# A minibinder against a tyrosine-bearing loop of TsaE

A tyrosine, set in a proline-rich loop beside a patch of leucines and isoleucines, marked this site on TsaE, a tRNA threonylcarbamoyladenosine biosynthesis protein from Acidobacteriota. All structures and binding outcomes here were computed, and none was measured.

Target sequence: MNAAAPNDTVPTGESVSRSPEETFEAGRRVGLRLAGGEIILLSGPLGAGKTVFVKGLAAALGLDPAEVSSPSFTLVNRHEEGRLLLYHIDLYRLDEGASSAHAVDLDELLSDERAVIVIEWAERMGRYPLPSPVWRVRIEGDGEEARRIQIMRADI

Starting binder: SEEEEIEKLAKQLQKLYKEIRKAGGKDKEKIEEFEKLAEELRNVSDDPAAIILSIIFSKALKKLLKKQ

Modelled complex:
């Protein structure tokens, strides 16, 4: 028998990343466990590696990580070419954009039950109670120091 | 304020979510109330965080009911 059945639960816990490559791999490990419909809230300071983490996650879905970038102009990026539909959102840019009309039709996110939603700059969401199926990823550190990556369920 | 109203609605939705889960997804009246409050949250303002929050709760309910 093989070791374990396929795992559809996002792994939780704490790890240390000493390079962009290790941060990418942390994202990839999460992406391998996605079954569809997950919502992942990323927080951490500028330069912590949030987008590198998302590139790893996307690679696990079969997407080209070079085509994944922080959604600065579009506010929401949609990636359809992988095994799951991925929405990549920058909440900081949405808050600063002044109008949800520019932010694409967010109601589209509701219609896709199997889409994965990844939200960068999700610190603001920490003030609200959230249902159990949401995960928080916090990346701490900057510059050339090691990063601490914490993955938690969002249920309080 | 809008922030206080968003937080109040989110607290109500979380409470209803937990109650619906405990009832095995069979409390039709609480499901209808949840759907009303999620729509209210969706429409409280143009604030993208409120809209995303409404989407999060709506998706969580749909996932819960599909597994029942």
């Amino acid at each position: 028998m093989n070791a374990a059945a396929p795992n559809d639960t996002v792994p939780t816990g704490e790890s240390v990343s000493r390079s962009p490559e290790e941060t990418f791999e942390a994202g990839r490990r999460v992406g391998l466990r996605l079954a569809g419909g997950e919502i992942i809230l990323l927080s951490g300071p500028l330069g912590a590696g949030k987008t590198v983490f998302v590139k790893g996650l996307a690679a696990a879905l079969g997407l080209d990580p070079a085509e994944v970038s922080s959604p600065s102009f579009t506010l929401v990026n949609r990636h359809e070419e992988g095994r799951l539909l991925l929405y990549h959102i920058d909440l900081y840019r949405l808050d600063e954009g002044a109008s949800s009309a520019h932010a694409v039709d967010l109601d589209e996110l509701l219609s896709d039950e199997r889409a994965v939603i990844v939200i960068e700059w999700a610190e603001r969401m920490g003030r609200y109670p959230l249902p159990s199926p949401v995960w928080r990823v916090r990346i701490e550190g900057d510059g050339e120091e090691a990063r601490r990556i914490q993955i938690m369920r969002a249920d309080i | 304020s809008e922030e206080e109203e968003i937080e109040k609605l989110a607290k109500q939705l979380q409470k209803l979510y937990k109650e619906i889960r405990k009832a095995g997804g069979k409390d039709k009246e609480k499901i209808e109330e949840f759907e009303k409050l999620a729509e209210e949250l969706r429409n409280v303002s143009d604030d993208p965080a409120a809209i995303i929050l409404s989407i999060i709760f709506s998706k969580a309910l749909k996932k819960l009911l599909k597994k029942q």

The 68-residue binder began with its first helix against target Tyr128 and Pro129 and its third across the hydrophobic patch. Each step edited the binder and was compared with the running best.

## The third helix and its flanks

In step 1, the model indicated that if the binder took on p.Ala49Val + p.Lys63Arg, engagement would likely be enhanced. Val49 rested against target Met125, which alanine had only grazed. Arg63 hydrogen-bonded to the backbone of target Gly36 and met Pro133. Either gain could have helped, and the pair became the running best.

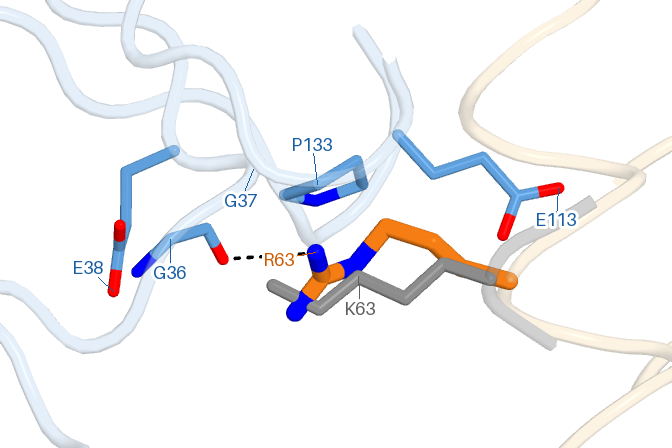
The p.Lys63Arg edit near target Gly36, Gly37 and Pro133, with the old side chain gray, the new one orange and target residues blue. Here and below, any dashes link polar atoms that lie close in one sampled model; the text goes by what most predictions agree on, which may be fewer bonds.

Introduced in step 2, p.Arg42Phe + p.Ser58Val compromised predicted affinity. Phe42, on the second helix, reached target Leu106, and Val58 reached Leu110, but the salt bridge from Arg42 to target Asp107 disappeared. The charge pair may have been worth more than the added nonpolar contact.

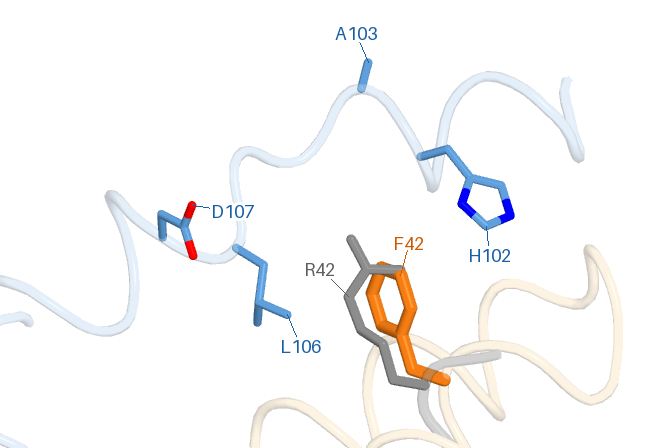
The p.Arg42Phe edit beside target Leu106 and Asp107.

Our model estimated that step 3, p.Arg42Met + p.Leu53His + p.Lys62Arg + p.Arg63Phe, greatly diminished binding. Met42 gave up the bridge to target Asp107, and Phe63 lost the bond to Gly36. His53 put a polar ring against target Met125 and Tyr128, while Arg62 traded a bridge with Glu113 for a bond to the Leu110 backbone. No single cause could be isolated.

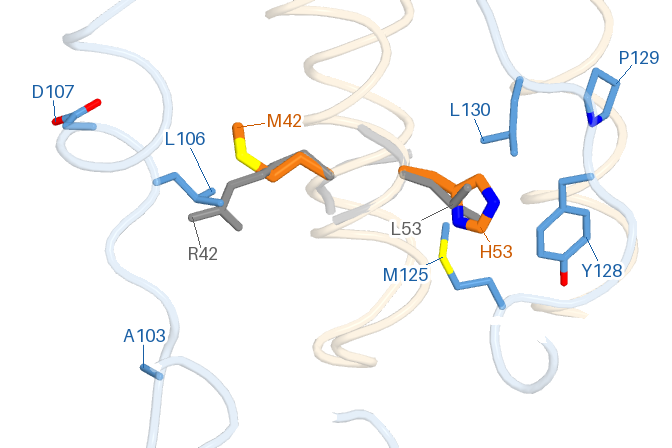
The p.Leu53His and p.Arg42Met edits near target Met125, Tyr128, Leu106 and Asp107.

With p.Lys11Arg + p.Pro48Ala + p.Val49Gly + p.Leu53Val in step 4, engagement was predicted to be severely impaired. Arg11 reached target Pro129, but the third helix lost bulk. Of the target residues around Pro48 (Leu75, Leu94, Ser99 and Leu106), alanine kept only Leu94. Gly49 and Val53 both lost target Met125, probably leaving the patch underfilled.

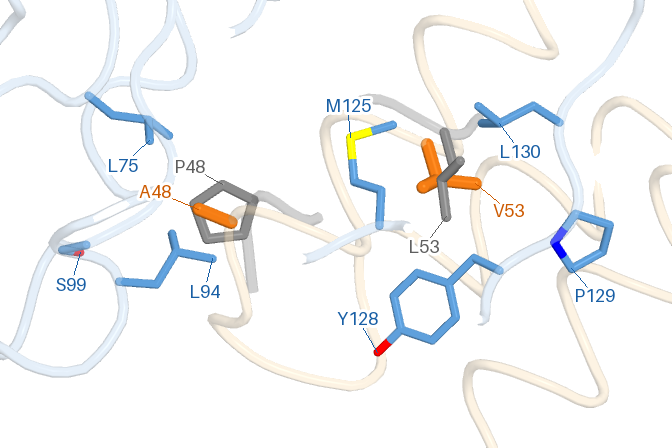
The p.Leu53Val and p.Pro48Ala edits near target Leu75, Leu94, Met125 and Tyr128.

Introduced in step 5, p.Lys59Tyr + p.Ala60Lys roughly conserved predicted affinity. Tyr59 exchanged lysine's bonds to the backbone of target Leu109 and Asp112 for bonds to Glu113 and Ala115. Lys60 stayed against target Pro131 and bonded to the Gly37 backbone. The exchange appeared even, and neither edit was kept.

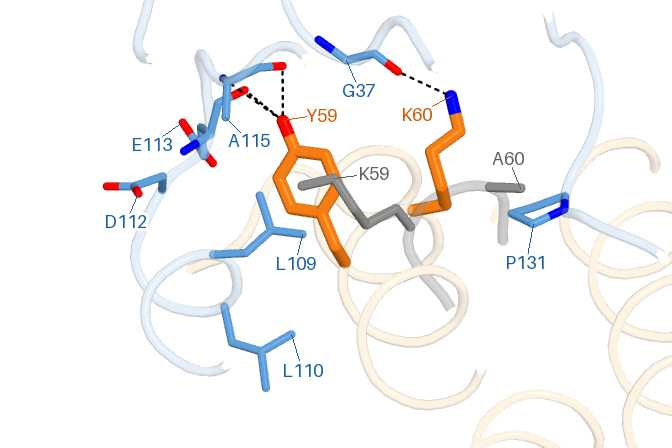
The p.Lys59Tyr and p.Ala60Lys edits near target Gly37, Glu113, Ala115 and Pro131.

## The proline-rich loop and the hydrophobic floor

Our model estimated that step 6, p.Ile51Ala + p.Phe57Trp + p.Lys59Arg, boosted binding. Trp57 retained phenylalanine's contacts with target Leu130 and Pro131 and added a hydrogen bond to the Pro129 backbone, as an indole NH can. Arg59 bonded to the backbone of target Gly37, Asp112 and Ala115. These gains apparently outweighed Ala51's loss of target Ala103 and Leu106, and all three edits entered the running best.

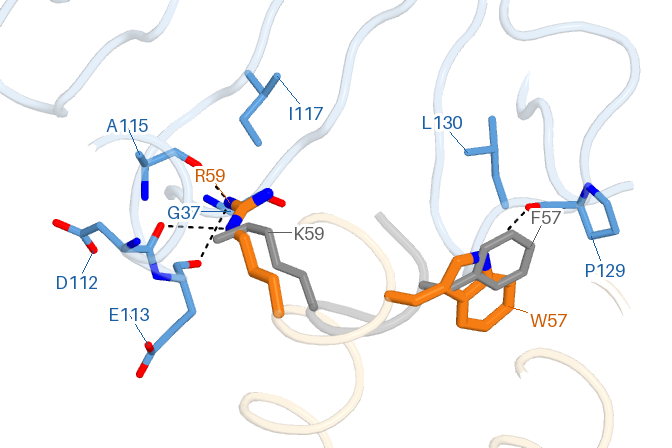
The p.Lys59Arg and p.Phe57Trp edits near target Gly37, Asp112, Ala115 and Pro129.

Once the binder took on p.Asp47Val + p.Ala60Val in step 7, its modelled engagement was severely impaired. Val47, in the loop before the third helix, could not replace aspartate's salt bridge with target Arg124. Val60 touched target Pro131 as alanine had, so the lost bridge was the more visible, though unproven, explanation.

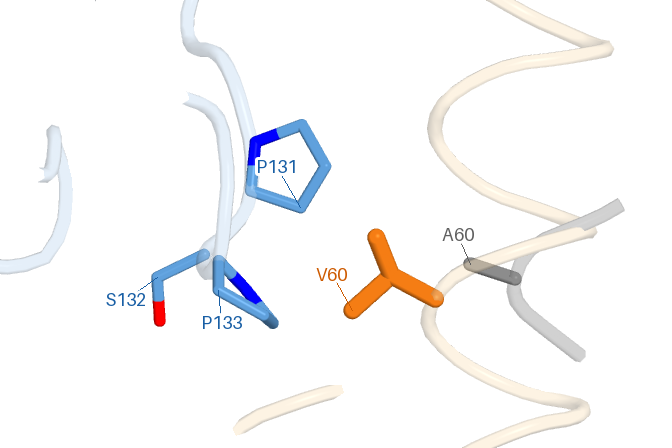
The p.Ala60Val edit beside target Pro131, Ser132 and Pro133.

Introduced in step 8, p.Arg42Asn + p.Ile55Met + p.Ile56Tyr badly compromised predicted affinity. Asn42 lost what was by then only a glancing contact with target Asp107. Met55 moved from target Leu106 toward Leu109 and Ile117, and Tyr56 extended beyond isoleucine's partners to residues including Leu41 and Ile119. Binder Arg59 lost its bond to target Gly37, suggesting that the extra bulk disturbed the fit.

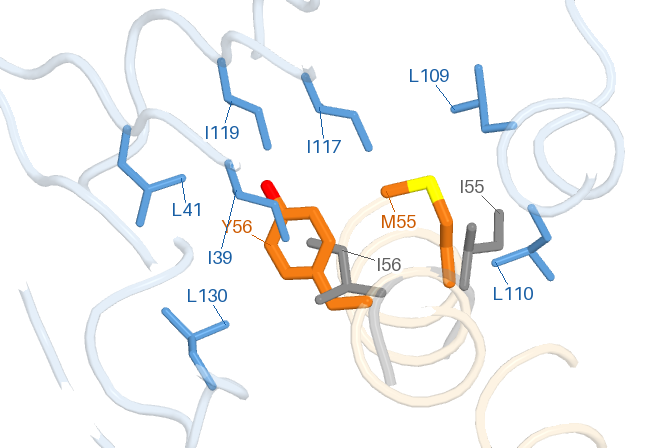
The p.Ile56Tyr and p.Ile55Met edits among target Ile39, Leu41, Ile117 and Ile119.

Our model estimated that step 9, p.Asp46Glu + p.Leu53Arg, diminished binding. Loop residue 46 lost only a faint contact with target Ser100. Arg53 kept target Tyr128 but lost Met125 and Leu130, and binder Asp47 lost its bridge to target Arg124. A charged side chain seemed ill suited to leucine's nonpolar seat.

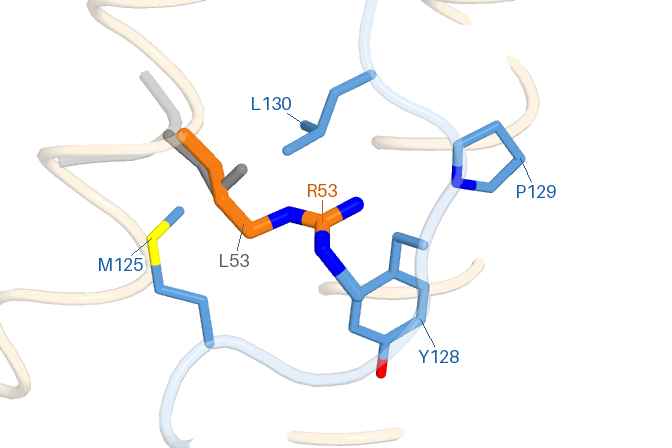
The p.Leu53Arg edit near target Met125, Tyr128 and Leu130.

With p.Asp47Glu + p.Pro48Ile + p.Ile52Asp + p.Ala60Met in step 10, predicted engagement was drastically impaired. The model could not place the binder reliably, so the new contacts were unknown. The original residues had met target Arg124, Leu75, Leu94, Leu106, Met125 and Pro131. Burying aspartate where Ile52 had lain against target Leu106 and Met125 was one plausible cost.

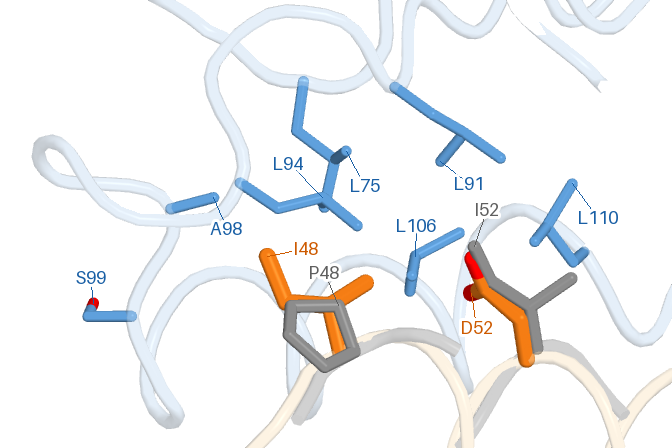
The p.Ile52Asp and p.Pro48Ile edits, laid onto the earlier design's pose, near target Leu75, Leu94 and Leu106.

## The first helix and the charged rim

Introduced in step 11, p.Glu3Pro + p.Ile6Met + p.Glu35Arg + p.Lys62Arg improved predicted affinity. Pro3 surrendered a salt bridge with target Arg127, Met6 stayed against Tyr128, and Arg35 had no lasting partner. Arg62 turned a marginal contact into a bridge with target Glu113 and a bond to the Leu110 backbone. That was the clearest gain, although the same edit had been part of step 3's losing set. All four were carried forward.

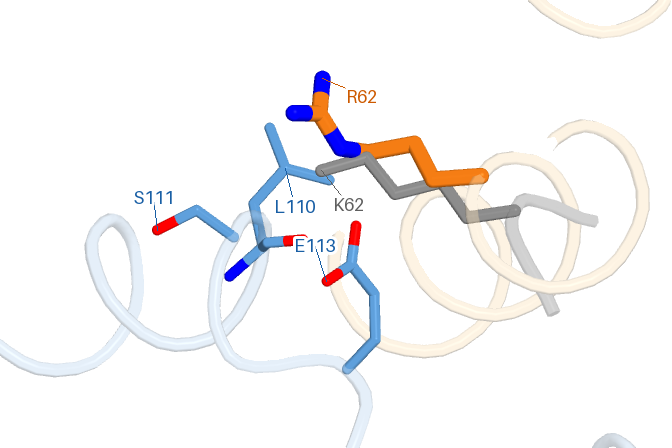
The p.Lys62Arg edit beside target Leu110, Ser111 and Glu113.

Our model estimated that step 12, p.Glu7Phe + p.Lys11Gln + p.Lys67Ala, left binding about unchanged. Phe7 spread from target Tyr128 onto Arg127 and Pro129, while Gln11 largely withdrew from Pro129. Position 67 had no steady partner in either form. The running best stood.

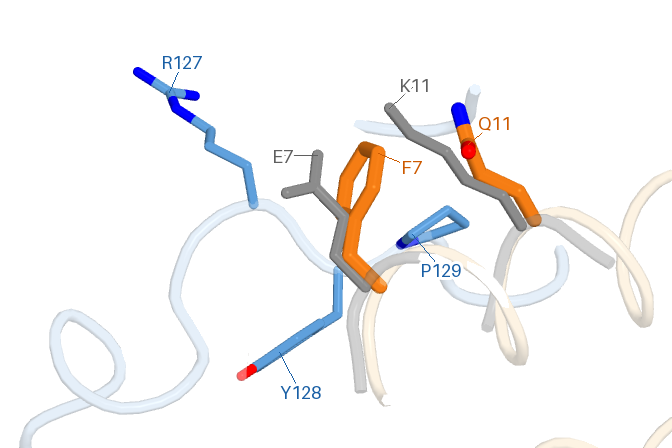
The p.Glu7Phe and p.Lys11Gln edits along target Arg127, Tyr128 and Pro129.

If the binder instead took on p.Glu7Phe + p.Lys18Gln + p.Lys67Ala, as in step 13, engagement was expected to be preserved. Phe7 made the same broad contact, and positions 18 and 67 stayed clear of the target. Even with Lys11 intact the ring brought no evident benefit, and the edits were dropped.

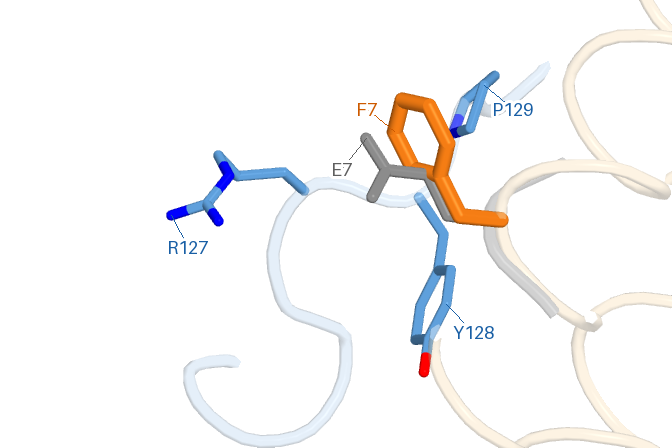
The p.Glu7Phe edit along target Arg127, Tyr128 and Pro129.

Introduced in step 14, p.Pro3Met + p.Arg42Tyr + p.Trp57Ile + p.Arg59Gln severely compromised predicted affinity. No dependable placement emerged. Pro3 had hardly met the target, but the other edits removed the side chains that bridged to target Asp107 and bonded to Pro129, Gly37, Asp112 and Ala115. Losing these together was probably too much.

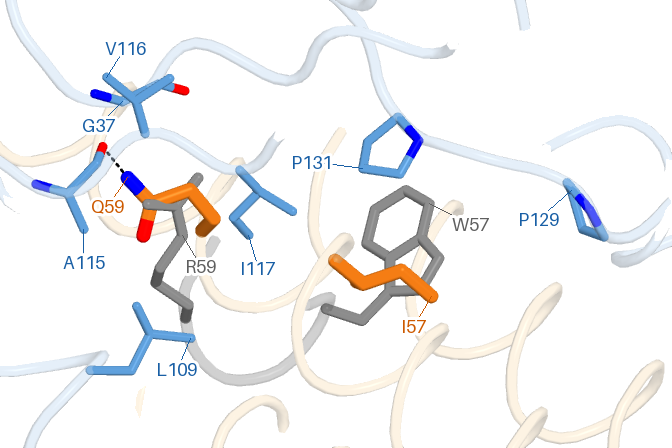
The p.Arg59Gln and p.Trp57Ile edits near target Gly37, Ala115, Pro129 and Pro131.

Our model estimated that step 15, p.Met6Arg + p.Glu7Leu + p.Arg42Leu + p.Arg59Tyr, diminished binding. Arg6 and Leu7 both stayed against target Tyr128, with Arg6 adding a hydrogen bond. Leu42 traded the bridge to target Asp107 for contact with Leu106, and Tyr59 kept the bonds to Gly37 and Ala115 but not Asp112. These polar losses may have explained the decline.

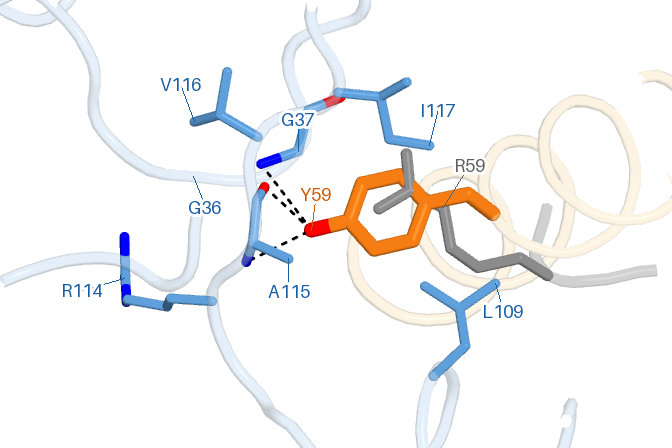
The p.Arg59Tyr edit near target Gly37, Leu109, Ala115 and Ile117.

## The periphery and the centre

With p.Lys11Gln + p.Lys28Gln in step 16, modelled engagement was preserved. Gln11 lay against target Pro129 as lysine had, and position 28 remained out of contact. Neither charge seemed necessary, and the running best was unchanged.

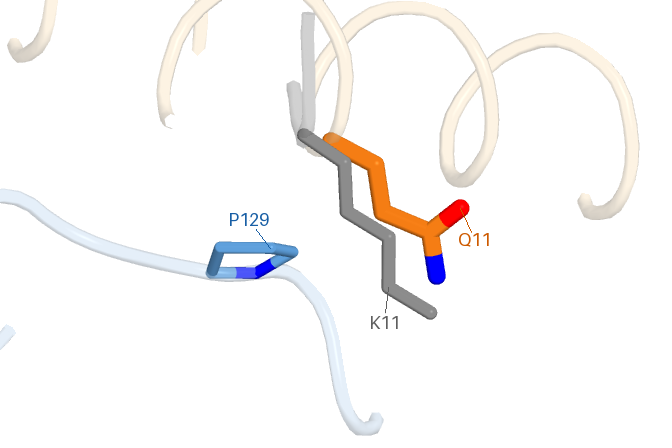
The p.Lys11Gln edit beside target Pro129.

Introduced in step 17, p.Lys18Ile + p.Asp46Thr + p.Ile55Met + p.Ile56Trp badly compromised predicted affinity. Positions 18 and 46 had no steady partners before or after. Met55 lost target Leu106 and Leu109, while Trp56 reached Leu41, Ile119 and Met125. Binder Arg59 lost its bonds to target Asp112 and Ala115. As in step 8, crowding was a reasonable inference, but both steps included p.Ile55Met, so the ring could not be blamed alone.

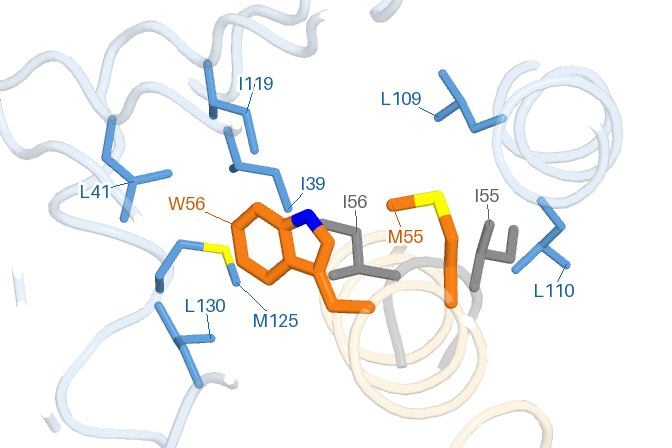
The p.Ile56Trp and p.Ile55Met edits among target Ile39, Leu41, Leu110 and Ile119.

Our model estimated that step 18, p.Leu37Thr + p.Val44Ala, made little difference to binding. Neither second-helix position held a steady target contact before or after, and the edits were not kept.

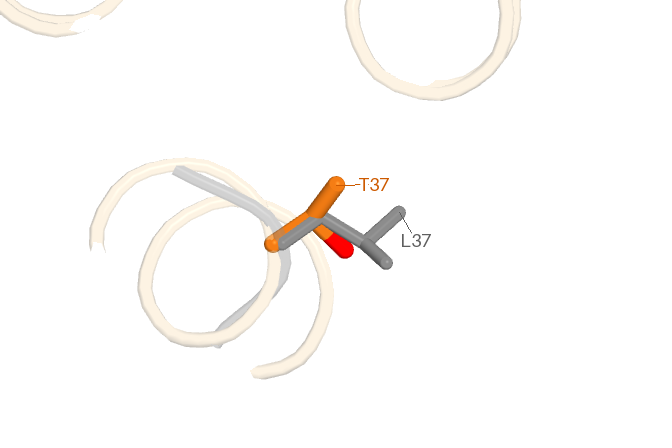
The binder's p.Leu37Thr edit, with no target residue close enough to be drawn.

## What the target favored

The best design overall came from step 11 and carried the edits of steps 1, 6 and 11. It was predicted to bind far better than the starting binder, with a confidently modelled interface.

Final binder: SEPEEMEKLAKQLQKLYKEIRKAGGKDKEKIEEFRKLAEELRNVSDDPVAAILSIIWSRALRRLLKKQ

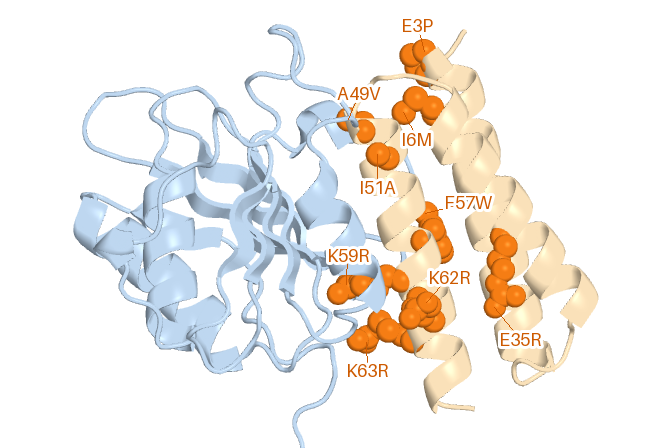
The final complex, with the target pale blue, the binder pale orange and side chains that differ from the start as orange spheres.

Because edits came in groups, individual preferences remained inferences. The predictions favored a moderately sized, nonpolar face on the binder's third helix: Pro48, Val49, Ile52, Leu53, Ile55 and Ile56, covering target Leu75, Leu94, Leu106, Leu110, Met125 and Ile39. Beside it, binder Trp57 supplied both a flat surface and a hydrogen-bond donor for target Pro129 to Pro131.

At the rim, they favored arginines at binder positions 59, 62 and 63, which reached the target's backbone and Glu113, along with Arg42 opposite target Asp107 and Asp47 near target Arg124. Binder positions 7 and 11, along target Tyr128 and Pro129, were more tolerant.

The predictions argued against shrinking the hydrophobic face, placing polar or charged groups at binder positions 52 or 53, pairing a large ring at 56 with methionine at 55, and trading the rim's salt bridges for nonpolar contact.